# Mutating a nanobody against a protein-disulfide reductase

The target is a protein-disulfide reductase from an ecdysozoan, or possibly one domain of it. The site is a largely acidic surface of helices and adjoining loop, with an aromatic stretch and some basic residues.

Target sequence: DKVVGLYFSAHWCPPCRQFTPVLRDFYGELEDSGEFEVVFVSFDRSEADLKKYMDEAHGDWYYVPFGSPKIQELATKYGVSGIPALIIIKGDGKEITKNGRADVQGKPPKAALSAWKAA

Starting nanobody (VHH): QVQLVESGGGVVQPGRSLRLSCAASGFTSSNGRMGWYRQAPGKQRELVASIYIYDGGTNYADSVKGRFTISRDNSKNTMYLQMNSLKPEDTAVYYCAKRELTEDGGPKRYWGQGTQVTVSS

Backbone model:
């Protein structure tokens, strides 16, 4: 089954801007396998800011459209109180870990994916 | 309406060079990832090189590393692939690709029509 990273982030957030290129390169090593997907959940304050952020720094992944009630719904469901946050879930929405950022920074991409799939 | 137009292909002898160009127009952003892919007869399309336009980050397939260089010209919205030390196995149709963000939250990759590169004696 596919593993999904819900990436809560915003362009105005300096640590987000530092982490996003790291996630982009991590995702790039895995994207052709079809086993890992990222969905950006934006706390940006305008659609223009969301799109500029994606164009400048993000990988070729999905995003929740600006203004969607899903943004707050997902933040509430997974208990997100600060950004950047990378919540790793299974395709059915079951949470694997809230420590996705640390996993991305501390493990080779295939090792991180294997650990997420074993959980 | 988005458009990618490749040029610069041709027939060359082994060891020679070619420079491919890809002119992009109609995209909502000039940033994002662009790339060169190639497809030889009977084979799957494969990534050759890519560039993240904003920060200039590049990736290359192992088979072309050290021989090919991807670059861009901001003033012309054009991406290039400099292909040195060409080998017969580089023979393929070369395609330019670029991402566009869709209104429904998905990425969509657009492709050019392709330009033929043939390396033979």
């Amino acid at each position: 089954d596919k593993v999904v990273g819900l990436y809560f982030s915003a362009h105005w957030c300096p640590p987000c801007r530092q982490f996003t290129p790291v996630l982009r390169d991590f995702y790039g090593e895995l994207e052709d396998s079809g086993e890992f997907e990222v969905v950006f959940v934006s706390f940006d304050r305008s659609e223009a800011d969301l799109k500029k952020y994606m164009d400048e720094a993000h990988g070729d992944w999905y995003y929740v459209p600006f203004g969607s009630p899903k943004i707050q719904e997902l933040a509430t469901k997974y208990g997100v109180s600060g950004i950047p946050a990378l919540i790793i879930i299974k395709g059915d929405g079951k949470e694997i870990t809230k420590n996705g950022r640390a996993d991305v920074q501390g493990k080779p991409p295939k090792a991180a994916l294997s650990a997420w799939k074993a959980a | 309406q988005v458009q990618l137009v490749e040029s610069g292909g041709g027939v060359v002898q082994p060891g020679r060079s070619l420079r491919l160009s890809c002119a992009a127009s109609g995209f909502t952003s000039s940033n994002g990832r662009m790339g060169w892919y190639r497809q030889a007869p009977g084979k799957q399309r494969e990534l050759v090189a890519s560039i993240y336009i904003y920060d200039g980050g590049t990736n290359y397939a192992d088979s072309v590393k050290g021989r090919f260089t991807i670059s861009r010209d901001n003033s012309k919205n054009t991406m290039y692939l400099q292909m040195n030390s060409l080998k017969p196995e580089d023979t393929a149709v070369y395609y330019c690709a670029k991402r566009e963000l869709t209104e429904d939250g998905g990425p969509k990759r657009y492709w050019g029509q392709g330009t033929q590169v043939t390396v033979s004696s």

Numbering is sequential along each chain and follows no antibody scheme. Structures and binding outcomes alike are predictions, with no measurements behind them.

At the start, CDR1 sits on target D55 and CDR2 meets target R24 and E56. Binder R33, R99 and R109 pair with target carboxylates, while CDR3 runs along target D60, W61, Y62 and Y63. Each candidate is built on the best design so far, the template, and compared with it.

## 1. G57K/E103D

The predicted binding outcome for G57K/E103D, against the starting nanobody, is a gain. In CDR2, G57 has no steady contact, whereas lysine forms a salt bridge with target D25, despite lying near target R24. In CDR3, E103 only grazes target Y63 and P65, while the shorter aspartate pairs with target K51, close to the like charge of E47.

The new charge pairs plausibly outweigh these repulsions and the loss of binder R99's bridge to target D55, though their shares cannot be separated. Both mutations enter the template.

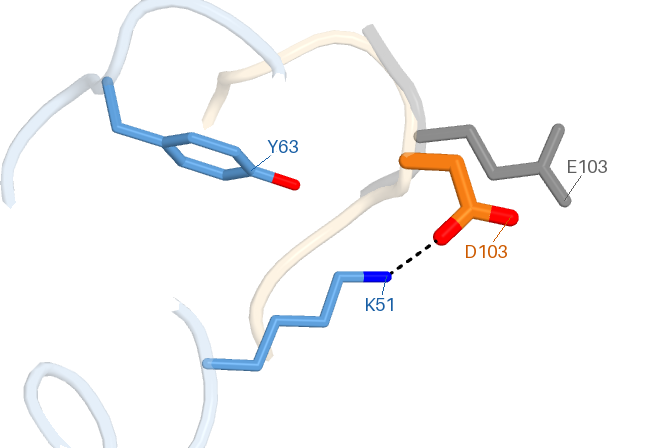
E103D beside target K51 and Y63, with the old side chain gray, the new one orange and target residues blue. Dashes in these pictures mark polar contacts in a single prediction; only those that persist from model to model count as bonds in the text.

## 2. Y54A/G105E

Carrying Y54A/G105E, the binder is essentially unchanged in predicted binding. Alanine gives up most of the CDR2 tyrosine's packing against target E56. In CDR3, glutamate loses the glycine's backbone hydrogen bond to target Y63 and just brushes Y62. A new hydrogen bond from binder S30 to target D55 may compensate. The template stays.

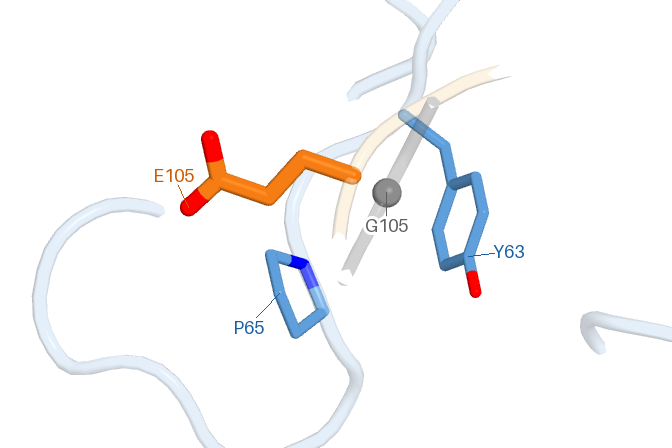
G105E with target Y63 and P65.

## 3. G32S/D104Y

With G32S/D104Y, affinity is expected to decrease. Serine in CDR1 retains a hydrogen bond to target D55. Where D104 hardly reaches target P65, tyrosine lies against Y62 and bonds to the backbone of Y63.

The pose shifts, however: binder T102 and G105 lose their bonds to target Y63, and D103 leaves target K51. The new contacts seem a poor exchange for the old CDR3 arrangement, and neither mutation is kept.

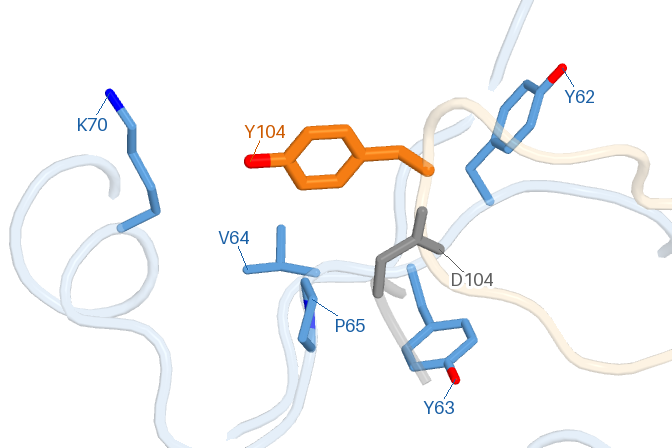
D104Y near target Y62, Y63 and P65, with the old binder laid onto the new pose.

## 4. D103E/P107S

Assessed with D103E/P107S, the binder is predicted to perform like the template. Glutamate keeps the salt bridge to target K51, so either acid appears to serve here. Serine surrenders the proline's packing along target D60, W61 and Y62, and binder R109 loses target E31, while L101 gains contact with target Y63. The contacts do not fully explain why this costs so little. The template is unchanged.

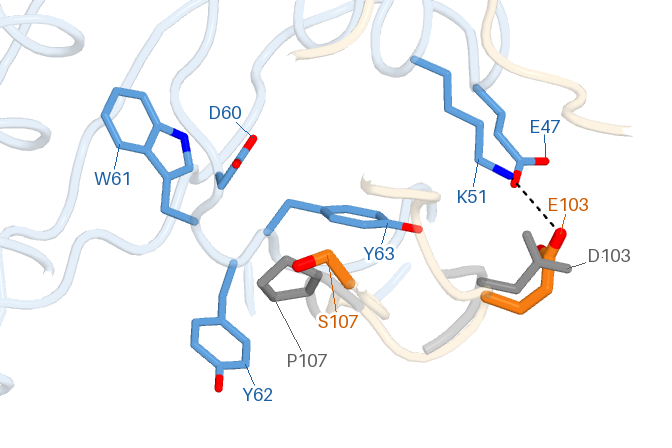
D103E/P107S with target E47, K51 and D60 through Y63.

## 5. S29L/G105A

Computed binding for S29L/G105A is much weaker. In the template, S29 hydrogen-bonds to target D55 and G105 to the backbone of target Y63. The mutant cannot be placed reliably on the target, so there are no new contacts to interpret and no way to divide the blame. Both mutations are dropped.

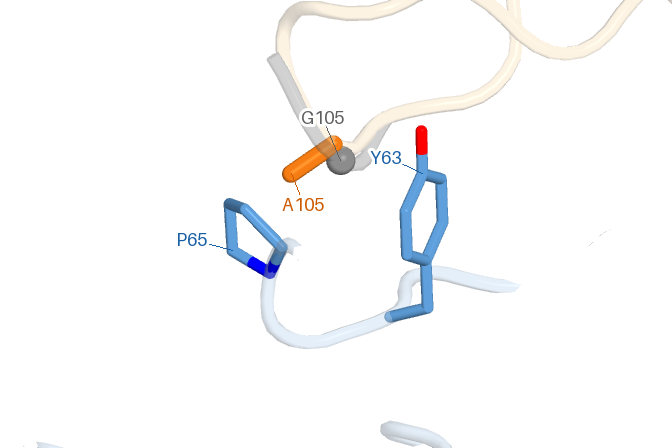
G105A with target Y63 and P65.

## 6. S29Y/Y52Q

Relative to the template, the predicted outcome for S29Y/Y52Q is a large loss. Y29 rests against target D55 without the serine's hydrogen bond. Q52 gives up the aromatic packing on target R24 and only skims D60.

The pose moves, breaking the salt bridges from binder D55 to target R24 and from binder K57 to target D25. Y52 may help hold CDR2 in register, but this pair does not isolate it. The template stands.

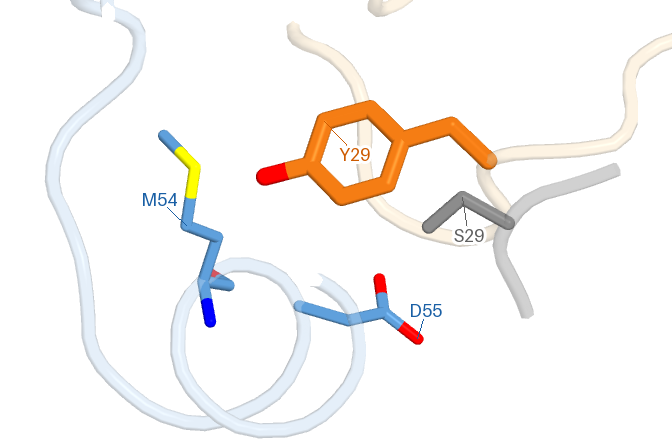
S29Y with target M54 and D55.

## 7. R33F/L101F

Carrying R33F/L101F, the binder is impaired in modelled binding. In CDR1, R33's salt bridge to target E31 gives way to a ring with no stable partner, and binder N31 loses its hydrogen bond to target D55. F101 keeps the leucine's contact with target M54 and adds Y63. Removing a positive charge from an acidic surface is the likelier cause, but both mutations are discarded.

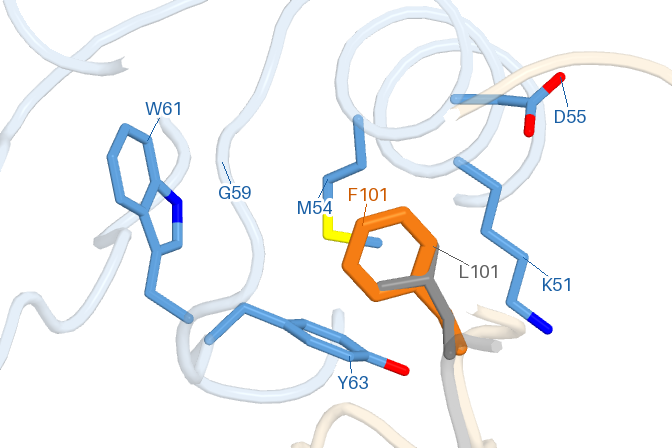
L101F among target residues including M54, W61 and Y63.

## 8. D55Y/D103I

With D55Y/D103I in the binder, affinity is predicted to fall sharply. The aspartates' salt bridges to target R24 and K51 disappear. Tyrosine instead lies against R24 and bonds to its backbone, while isoleucine settles among target V39, Y62, Y63 and V64.

In the shifted pose, binder K57 also loses target D25. The added packing apparently cannot replace the charge pairing, and the candidate is set aside.

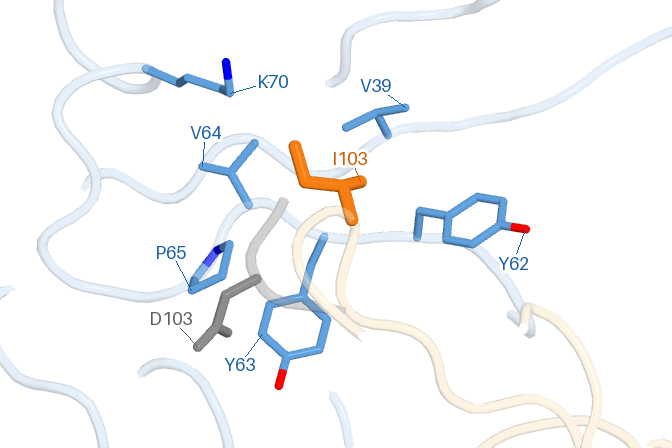
D103I near target V39, Y62, Y63 and V64, with the old binder laid onto the new pose.

## 9. D103Y/P107K

Assessed with D103Y/P107K, the binder is predicted to underperform the template. K107 looks well accommodated: it keeps the proline's packing on target W61 and Y62, pairs with E37, and hydrogen-bonds to Y27 and the D60 backbone. Y103, though, loses the salt bridge to target K51 and makes only glancing contact. This again suggests that an acid at 103 is useful. Neither mutation goes forward.

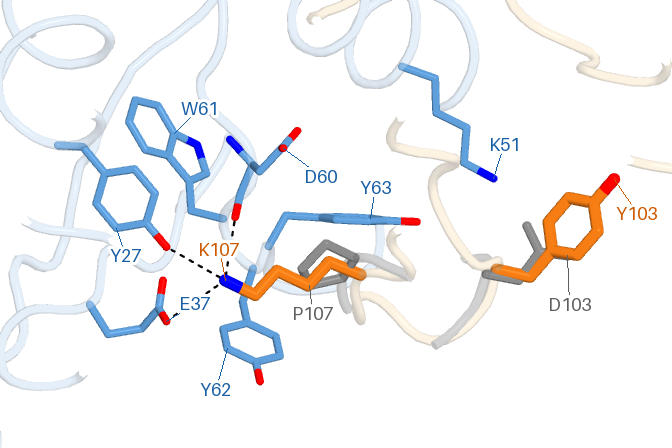
D103Y/P107K with target Y27, E37, K51 and D60 through Y63.

## 10. S29G/R33K

Computed binding for S29G/R33K is about unaltered. Lysine preserves the arginine's salt bridge to target E31, consistent with charge being what matters at 33. Glycine loses the serine's hydrogen bond to target D55, which is either dispensable or offset, perhaps by binder L101 now reaching target Y63. The template is retained.

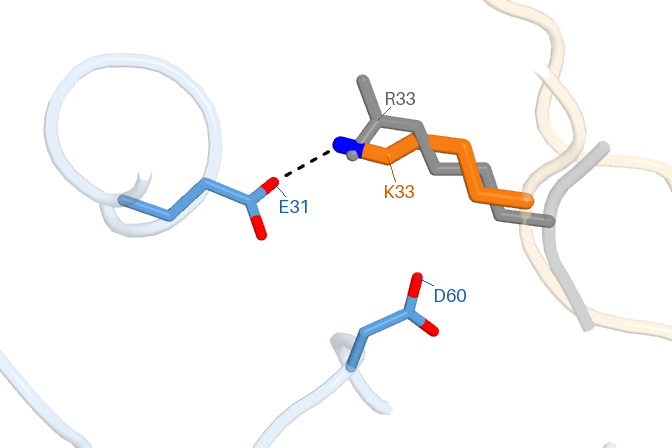
R33K with target E31 and D60.

## 11. G32N

The predicted outcome for G32N, against the template, is a loss. This CDR1 glycine bonds backbone to backbone with target D55. Asparagine makes no lasting contact, and neighbouring N31 loses its own hydrogen bond to that aspartate. The loop probably benefits from glycine's small size or backbone freedom, which would also fit the loss with G32S/D104Y. Glycine stays.

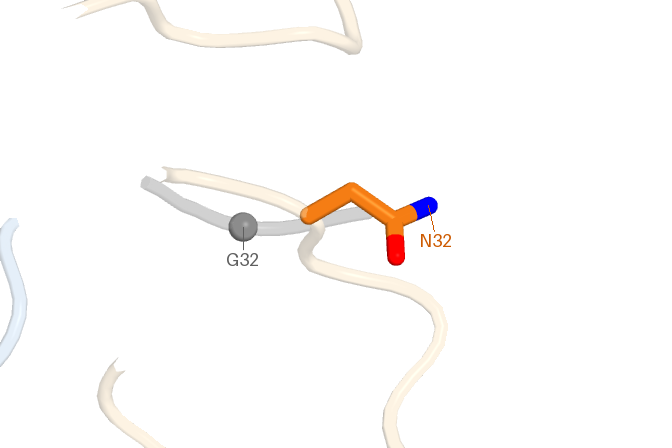
G32N, with the old binder laid onto the new pose and no target residue close enough to draw.

## 12. Y54L/R99Y

Carrying Y54L/R99Y, the binder is severely impaired in predicted binding. In the template, CDR3's R99 bridges target E31 and D60 and bonds to the D60 backbone. Tyrosine still lies against D60 but offers no countercharge, and L54 loses most of the packing on target E56.

The pose shifts, and binder S29 and N31 lose their hydrogen bonds to target D55. Since Y54A is tolerated in candidate 2, R99Y is the stronger suspect. Both are rejected.

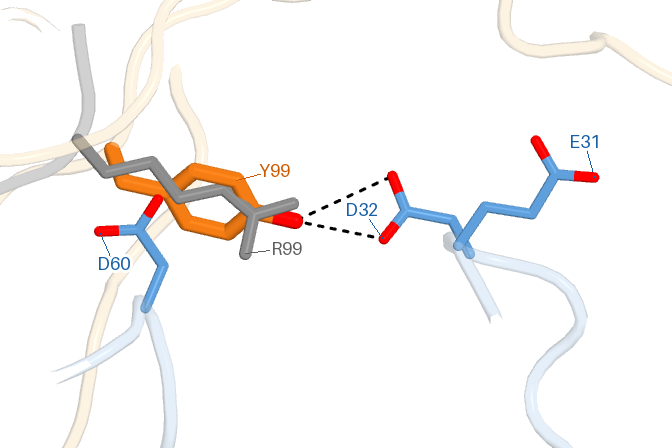
R99Y with target E31, D32 and D60.

## 13. R99K/G106R

With R99K/G106R, affinity is expected to increase greatly. K99 keeps the salt bridge to target E31 and the packing on D60, though not the arginine's polar bonds to D60. R106 rests against target Y62, which glycine scarcely reaches. Binder Y54 gains target A57, while N31 loses contacts with target D55.

Arginine's long, flat-ended side chain suits an aromatic ring, and lysine may fit the acidic patch more easily. Neither is tested alone, and the contacts only partly explain so large a gain. Both join the template.

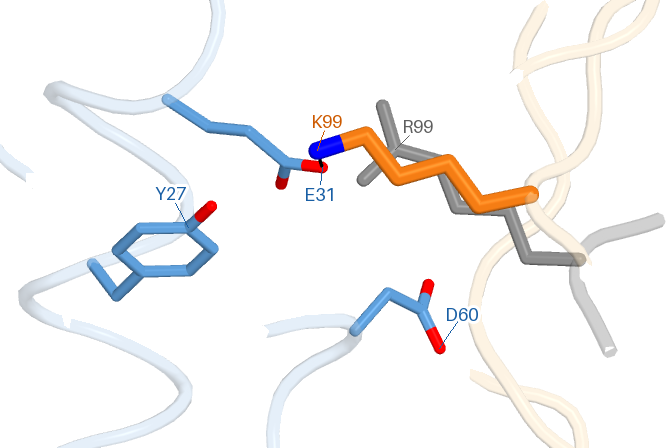
R99K with target Y27, E31 and D60.

## 14. G32Y/G105L

Computed binding for G32Y/G105L is far weaker. G32, now only grazing target D60, becomes a tyrosine against M54 and Y63. L105 abandons the backbone bond to target Y63 and meets K70 and L74. These contacts belong to a different pose, suggesting that the original one cannot accommodate one or both bulky residues. The glycines remain.

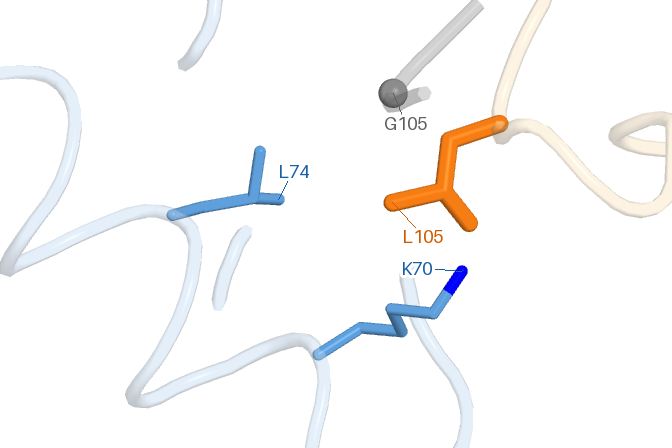
G105L near target K70 and L74, with the old binder laid onto the new pose.

## 15. G105V

Assessed with G105V alone, the binder is predicted to fall far short of the template. Valine trades the backbone bond to target Y63 for packing on P65. The pose shifts, and distant contacts go too: binder R33 with target D60, framework Y37 with target D32, and Y54 with target A57.

G105E loses the same bond without a net penalty, albeit paired with Y54A on an earlier template. The trouble may therefore be valine's branching close to the backbone more than the missing bond. It is not kept.

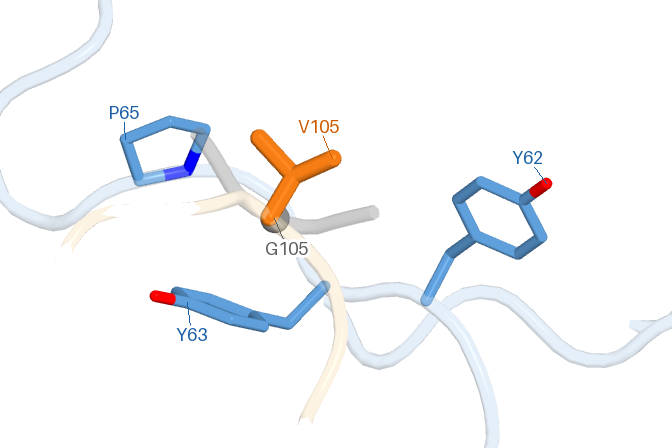
G105V with target Y62, Y63 and P65.

## 16. L101V

The predicted outcome for L101V, compared with the template, is a gain. Leucine contacts target M54, whereas the shorter valine sits against D60 and Y63. Binder N31 exchanges its bond to the backbone of target D55 for bonds to those of M54 and H58, and now packs against that aspartate.

The smaller side chain may let CDR1 settle closer, outweighing the loss of binder T102's bond to target Y63 and P107's packing on target D60. The mutation is kept.

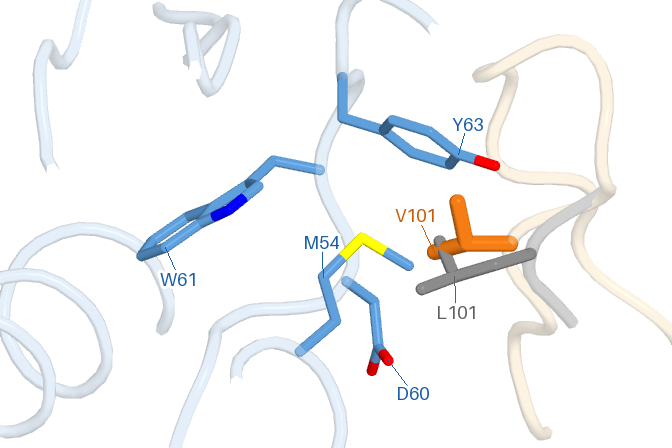
L101V with target M54, D60, W61 and Y63.

## What this target wants

The best design is candidate 16, carrying G57K/R99K/L101V/E103D/G106R. It is predicted to bind far better than the start, with a confidently modelled interface.

Final sequence: QVQLVESGGGVVQPGRSLRLSCAASGFTSSNGRMGWYRQAPGKQRELVASIYIYDGKTNYADSVKGRFTISRDNSKNTMYLQMNSLKPEDTAVYYCAKKEVTDDGRPKRYWGQGTQVTVSS

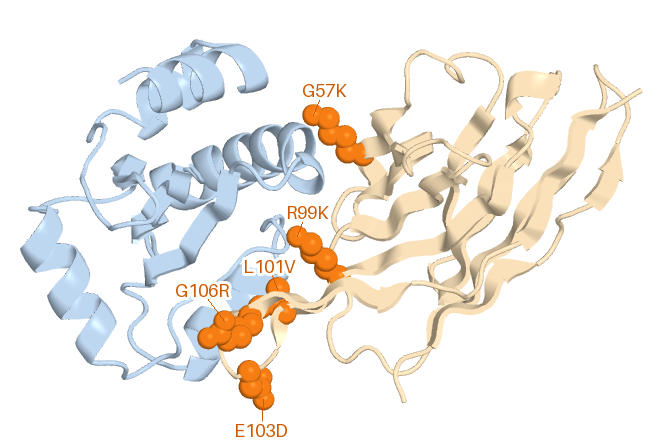
The final complex, with the target pale blue, the binder pale orange and side chains that differ from the start as orange spheres.

The predictions favor positive charge facing target E31, D32 and D60, supplied by binder R33, K99 and R109. Either lysine or arginine appears to serve at 33. Around this patch they favor complementary pairs: binder D55 with target R24, K57 with target D25, and an acid at 103 with target K51. Binder Y52 adds aromatic packing on target R24.

Along target W61, Y62 and Y63, they favor a close-fitting CDR3, with a compact hydrophobic residue at 101, glycine at 105 pairing with the target backbone, and R106 and P107 against the rings. Of the retained mutations, only L101V is shown to help on its own.

The predictions argue for keeping glycine at binder position 32, and against valine at 105 or aromatic and aliphatic replacements for the charges at 33, 55, 99 and 103, although those charge losses all come from paired mutations. On this surface, extra packing is disfavored when it costs a salt bridge or displaces the pose.